# Substitutions in a minibinder against a Caulobacter chemoreceptor zinc-binding domain-containing protein

Target sequence: MDLTEEAHAHARIYNELVDAVADKRQVDAAKLRADRQCNTGQWLHGPLQQRWAGNHTYLNCVEAHREFHQAAAEVADLINRGEYAEANRRLRNGNRLSMASSGLTTAFRRIRLALDTVTA

Starting binder sequence: SVMEAIYRSAENYLSVIKNYMSRLVKISKEDFKEIVFSFMELAKSSKSLEEFEAKADIAFQEYYNKLKARQ

The predicted pose of the binder on its target:
Amino acid sequence: MDLTEEAHAHARIYNELVDAVADKRQVDAAKLRADRQCNTGQWLHGPLQQRWAGNHTYLNCVEAHREFHQAAAEVADLINRGEYAEANRRLRNGNRLSMASSGLTTAFRRIRLALDTVTA
Amino acid sequence: SVMEAIYRSAENYLSVIKNYMSRLVKISKEDFKEIVFSFMELAKSSKSLEEFEAKADIAFQEYYNKLKARQ
Repeated sequence: MDLTEEAHAHARIYNELVDAVADKRQVDAAKLRADRQCNTGQWLHGPLQQRWAGNHTYLNCVEAHREFHQAAAEVADLINRGEYAEANRRLRNGNRLSMASSGLTTAFRRIRLALDTVTA
Repeated sequence: SVMEAIYRSAENYLSVIKNYMSRLVKISKEDFKEIVFSFMELAKSSKSLEEFEAKADIAFQEYYNKLKARQ
């Protein structure tokens, strides 16, 4: 698993929401909300779970990833309802999505370090 | 402050136990009360965030193992 690329993939979701607000485009909120269906979600709930289920770094990553998808889907819902001013507000720093993005990036770095330590 | 950072971290550990460990193992109300007390005592006795989190990671794994064994 390339966790640097996964962090970039989730950062692209943020940027896509920014662009969608600006362009007043519909966004697939259900797809964003389905955290288990993306590449990261399949990895967290598949091969990693069996060996790491009691590890705080793993479970924190599961939490941070789900929180990101829920925050992103919340903004997508606003966009799809035409609530663009509120969507823009929710995209600003200090709101749920920006905090979830930071938390997820941190969680990816921590789990990468934990996995590298085991293989070192 | 250092103590504020430590208590914030302890609350994160407890939140992860309540919301995510609980999906993998059964955690009774009595179990959770014990876990809360244990993590708060670890926080109170720690002099740095690093010290707290090292001890908290061990305690987290030990609670998972204990609860898993009772399933």

All structures and binding effects described here were computed rather than measured, and may be in error.

## Binder helices 1 and 3 around target His56

The first design combined Val16Asn in binder helix 1 with Phe60Tyr in helix 3, and computed binding fell sharply. In the parent sequence, both residues lay against target His56 and Leu59, whereas the variant could not be placed reliably. Added polarity may have spoiled a shared hydrophobic patch, although the two effects were not separated.

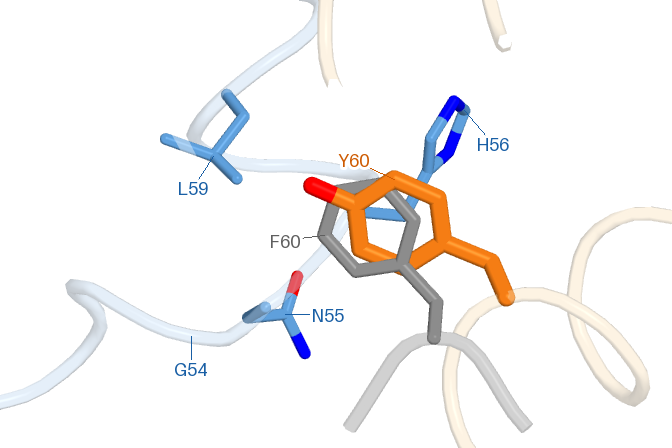
Phe60Tyr, with the old side chain in gray, the new one in orange and target Gly54, Asn55, His56 and Leu59 in blue. The close-ups each come from a single predicted structure, whose polar contacts are dashed; a bond that most other predictions lack is treated as absent in the text.

Asp57Glu with Gln61Tyr, both in helix 3, was predicted to bind far more weakly. Binder Asp57 had only grazed target His56, while Gln61 rested on target Gly54. No dependable binding mode remained, perhaps because the larger side chains fitted poorly against the target loop.

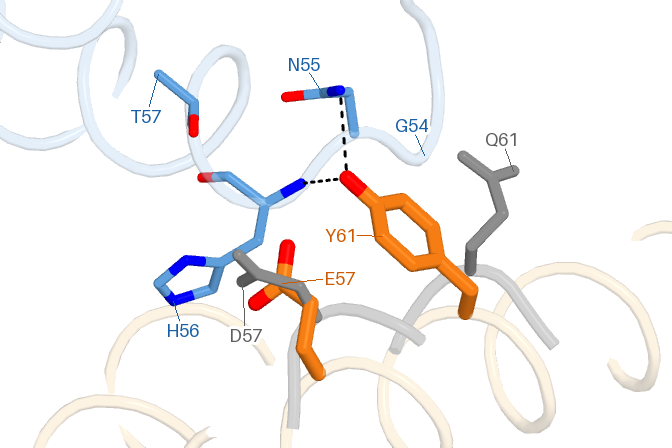
Gln61Tyr and Asp57Glu beside target Gly54, Asn55, His56 and Thr57.

Asp57Leu with Gln61Arg also lowered computed binding greatly. The pair removed a negative charge near target His56 and added a positive one near Gly54. With the resulting complex uncertain, neither substitution could be singled out.

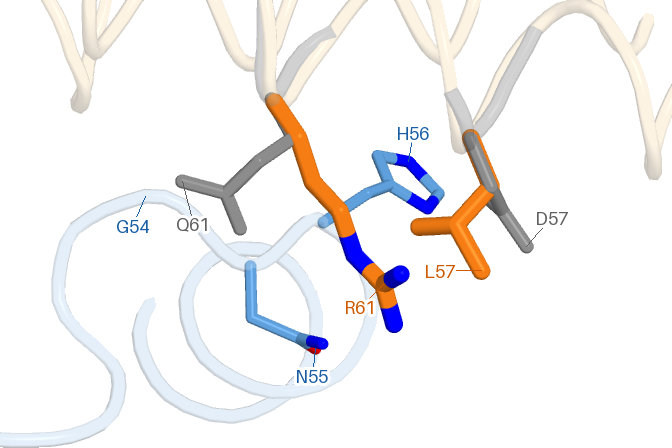
Gln61Arg and Asp57Leu, overlaid on the parent pose, near target Gly54, Asn55 and His56.

With Tyr13Leu and Met21Ala in helix 1, computed binding went down steeply. Binder Tyr13 had leaned on target His56, and Met21 had brushed target Leu59. Smaller side chains may have left too little packing surface, but no clear arrangement emerged to confirm this.

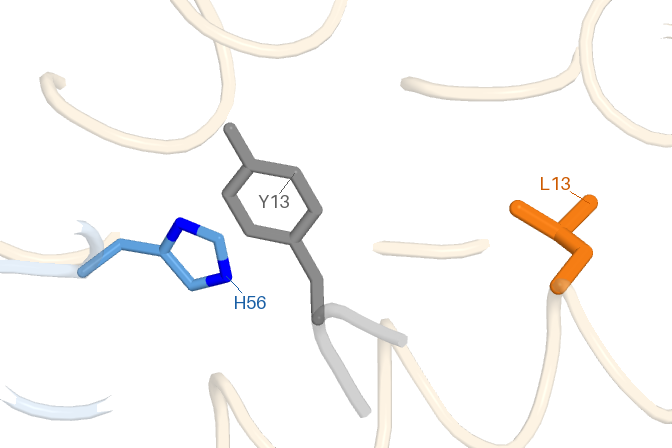
Tyr13Leu, overlaid on the parent pose, beside target His56.

## The target loop at Ala53 and Gly54 and the adjoining helix

Tyr64Gln alone was predicted to bind much more weakly. This helix 3 tyrosine had covered target Ala53 and Gly54, and without it the binder had no settled position. Such small residues leave the backbone exposed, which probably suits a flat ring better than a flexible amide.

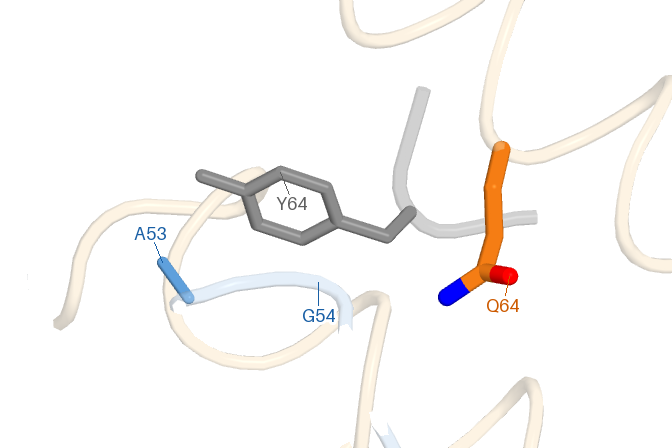
Tyr64Gln, overlaid on the parent pose, beside target Ala53 and Gly54.

A large drop in computed binding followed Asn12Leu in helix 1. The asparagine had formed a hydrogen bond to target His56, which a leucine side chain cannot make despite its similar size. That loss may explain why the variant lacked a reliable fit.

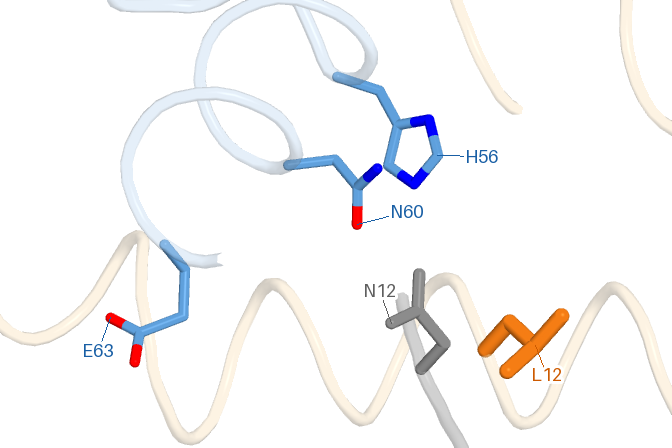
Asn12Leu near target His56, Asn60 and Glu63.

Leu24Lys in helix 1 with Asp57Ala in helix 3 sent computed binding far down. Binder Leu24 had made a nonpolar contact with target Ala53, while Asp57 was marginal to the interface. A charged lysine plausibly suited that spot poorly, but the complex was ill defined and either substitution could have contributed.

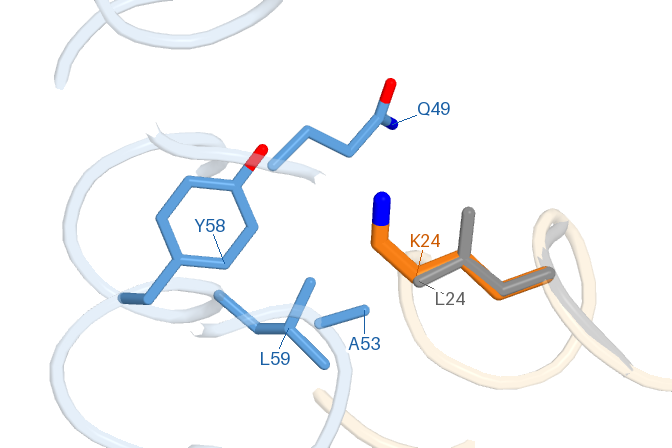
Leu24Lys, overlaid on the parent pose, near target Gln49, Ala53, Tyr58 and Leu59.

The design carrying Tyr13Thr and Arg23Glu in helix 1 was predicted to bind more weakly, though by less than the earlier designs. It removed the ring on target His56 and reversed a positive charge close to target Arg36 and Arg66. Relief of repulsion might have offset part of the loss, but there was no trustworthy placement to support this.

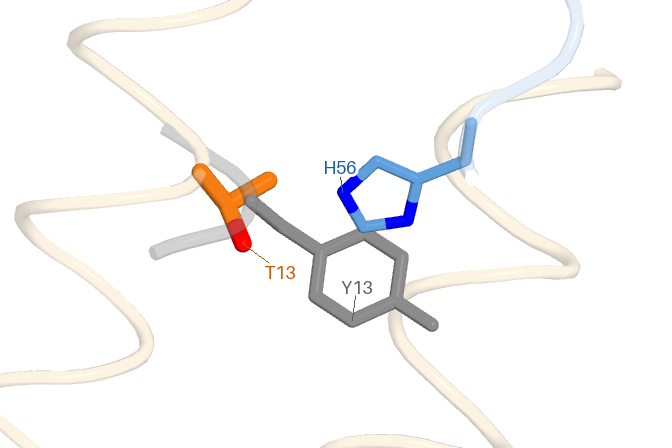
Tyr13Thr beside target His56.

Tyr64Phe lowered computed binding. The new ring still covered target Ala53 and Gly54, suggesting that an aromatic group sufficed to hold the binder in place. Elsewhere, binder Tyr20 lost its contact with target Arg66. The local contacts did not explain why the hydroxyl mattered.

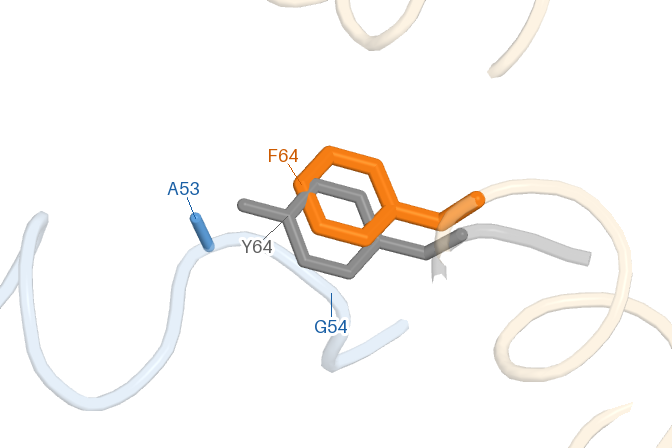
Tyr64Phe beside target Ala53 and Gly54.

Computed binding dropped heavily when Tyr13Ser was paired with Val16Thr. Binder Val16 had nestled among target His56, Leu59 and Asn60, and threonine kept its shape but added a hydroxyl. That polarity, the missing ring at position 13, or both may have left the binder without a definite orientation.

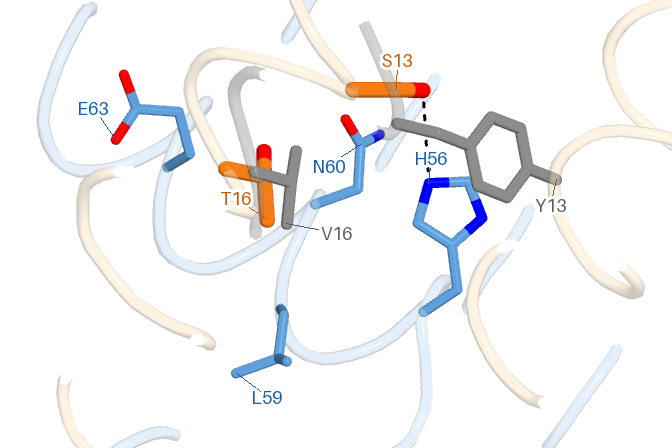
Val16Thr and Tyr13Ser near target His56, Leu59, Asn60 and Glu63.

Tyr64Leu was predicted to bind far more weakly. Unlike phenylalanine, leucine did not preserve a credible fit over target Ala53 and Gly54. Hydrophobicity alone thus seemed insufficient, and a broad, flat ring appeared to matter.

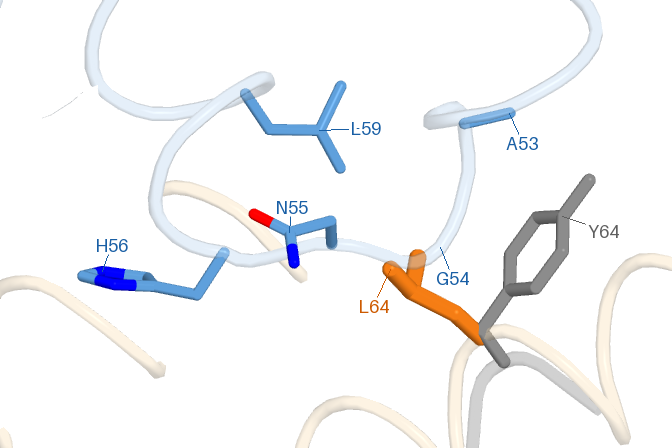
Tyr64Leu, overlaid on the parent pose, near target Ala53, Gly54, Asn55, His56 and Leu59.

## Binder positions 12 and 13 at target His56

Together, Asn12Phe and Tyr13Phe reduced computed binding greatly. A ring was retained at position 13, but the hydrogen-bond partner of target His56 became a bulky nonpolar group, and no convincing complex formed. This agreed with Asn12Leu, although a cost from losing the Tyr13 hydroxyl could not be excluded.

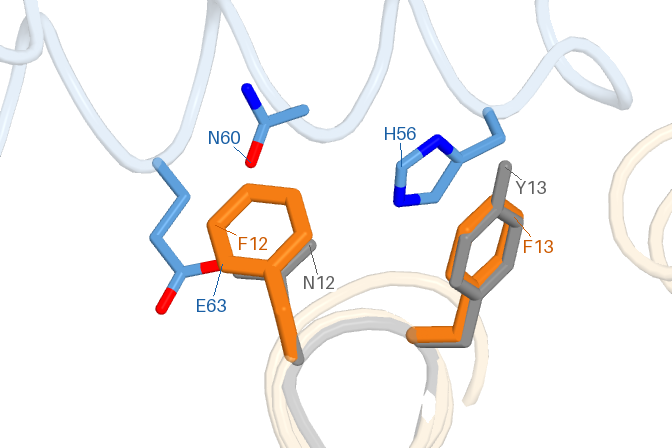
Asn12Phe and Tyr13Phe, overlaid on the parent pose, near target His56, Asn60 and Glu63.

Tyr13Glu, made on its own, caused a steep fall in computed binding. A carboxylate replaced the ring that had rested on target His56, and the binder's placement became uncertain. The tyrosine therefore appeared important in itself.

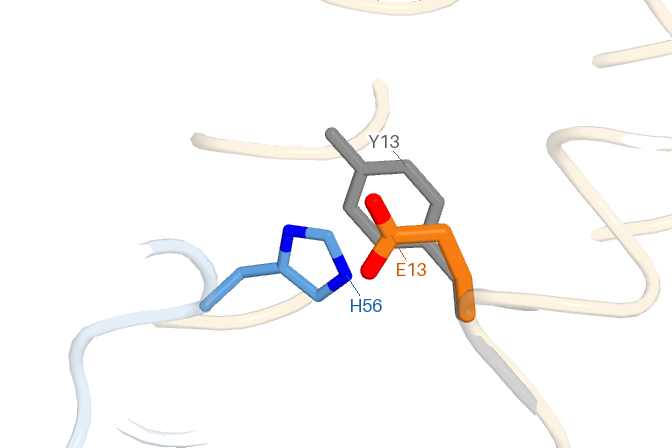
Tyr13Glu, overlaid on the parent pose, beside target His56.

The Tyr13Asn design was likewise predicted to bind much more weakly. A neutral amide also gave no reliable arrangement at target His56, pointing to lost ring packing more than to charge. The starting binder remained the parent sequence.

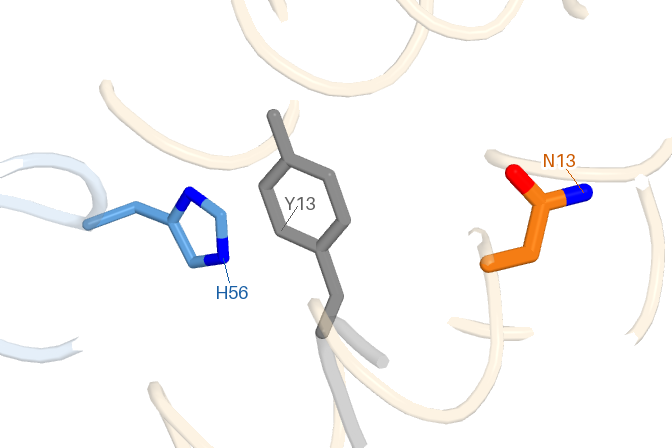
Tyr13Asn, overlaid on the parent pose, beside target His56.

## Binder position 20 at target Glu63 and Arg66

With Tyr20Asn in helix 1, computed binding went up. The tyrosine had lain across target Leu59, Val62, Glu63 and Arg66. Asparagine kept the packing against Leu59 and Glu63 and formed hydrogen bonds to Glu63 and Arg66, so a short polar group apparently suited this charged patch. This design became the parent sequence.

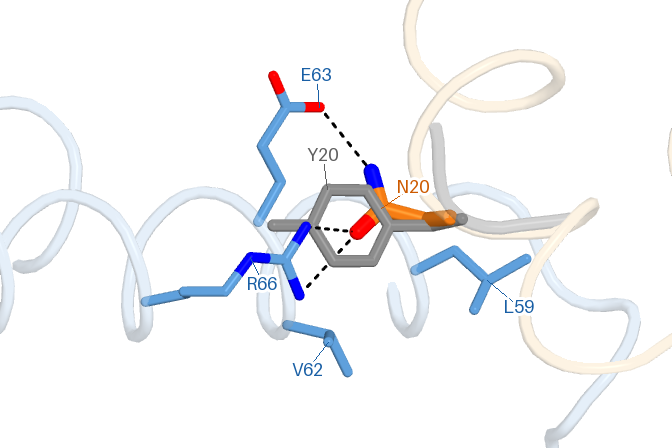
Tyr20Asn among target Leu59, Val62, Glu63 and Arg66.

Asn20Thr with Glu41Ser was predicted to bind far more tightly than that parent. Threonine, which offers both a hydroxyl and a methyl group, kept the asparagine's contacts and regained packing against target Val62. Nearby, binder Asn19 gained a backbone hydrogen bond to target Arg66, while binder Met21 and Arg23 settled against target Leu59 and Arg66, respectively. Position 41 in helix 2 made no lasting target contact before or after, so Thr20 was the likelier cause, though it was not tested alone. Both substitutions were carried forward.

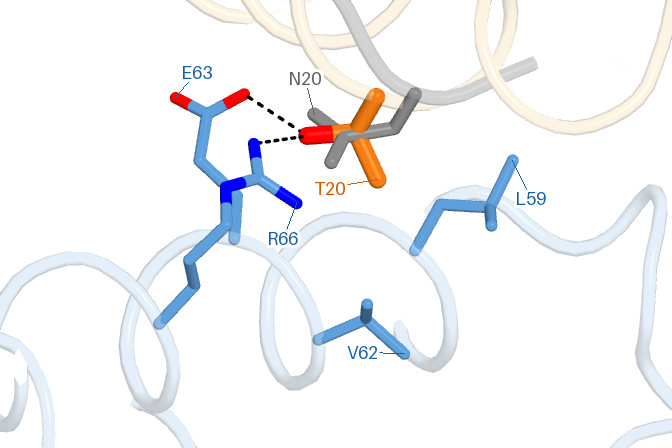
Asn20Thr among target Leu59, Val62, Glu63 and Arg66.

## The aromatic residues of binder helix 3

Phe60Tyr, introduced alone into the new parent sequence, cut computed binding sharply. The phenylalanine had sat against target Gly54, Asn55, His56 and Leu59, and the variant had no well-defined binding mode. This site probably lacked either room or a polar partner for the added hydroxyl.

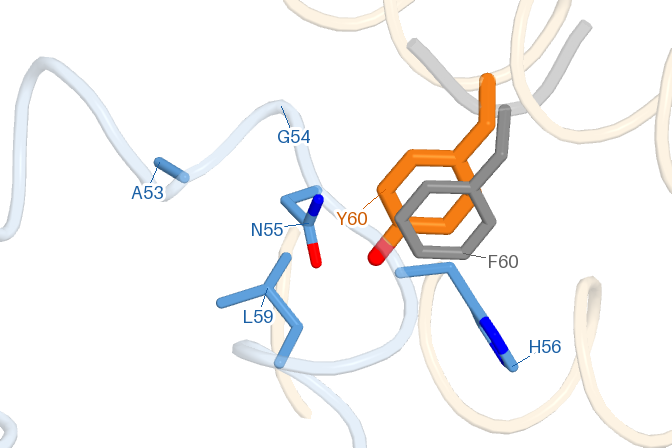
Phe60Tyr near target Ala53, Gly54, Asn55, His56 and Leu59.

Tyr64Arg was predicted to bind far more weakly and was not kept. A long, charged side chain replaced the ring over target Ala53 and Gly54, and the binder could no longer be positioned with certainty. This again suggested an aromatic preference.

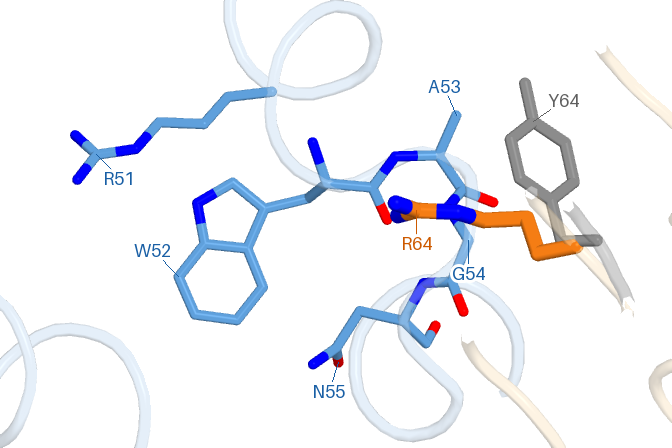
Tyr64Arg, overlaid on the parent pose, near target Arg51, Trp52, Ala53, Gly54 and Asn55.

## The whole interface

The best design carried Tyr20Thr and Glu41Ser and was predicted to bind far more tightly than the starting binder.

Final binder sequence: SVMEAIYRSAENYLSVIKNTMSRLVKISKEDFKEIVFSFMSLAKSSKSLEEFEAKADIAFQEYYNKLKARQ

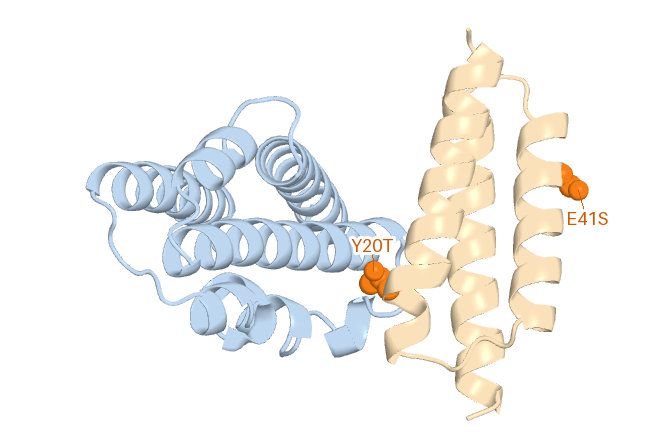
The final complex, with the target in pale blue, the binder in pale orange and the side chains from Tyr20Thr and Glu41Ser as orange spheres.

The predictions favored a small polar side chain at binder position 20, able to hydrogen-bond to target Glu63 and Arg66 while packing against Leu59 and, with threonine, Val62. Around target His56, they favored a hydrogen-bonding Asn12, an aromatic Tyr13 and a nonpolar Phe60 on the binder. Over target Ala53 and Gly54, they favored an aromatic ring at binder position 64, with tyrosine ahead of phenylalanine. Binder Val16, Leu24 and Gln61 also seemed worth keeping, though they were changed only in paired substitutions.

The changes to avoid, according to the predictions, were a hydrophobic residue at binder position 12, loss of the ring at 13 or 64, and a hydroxyl on the ring at 60.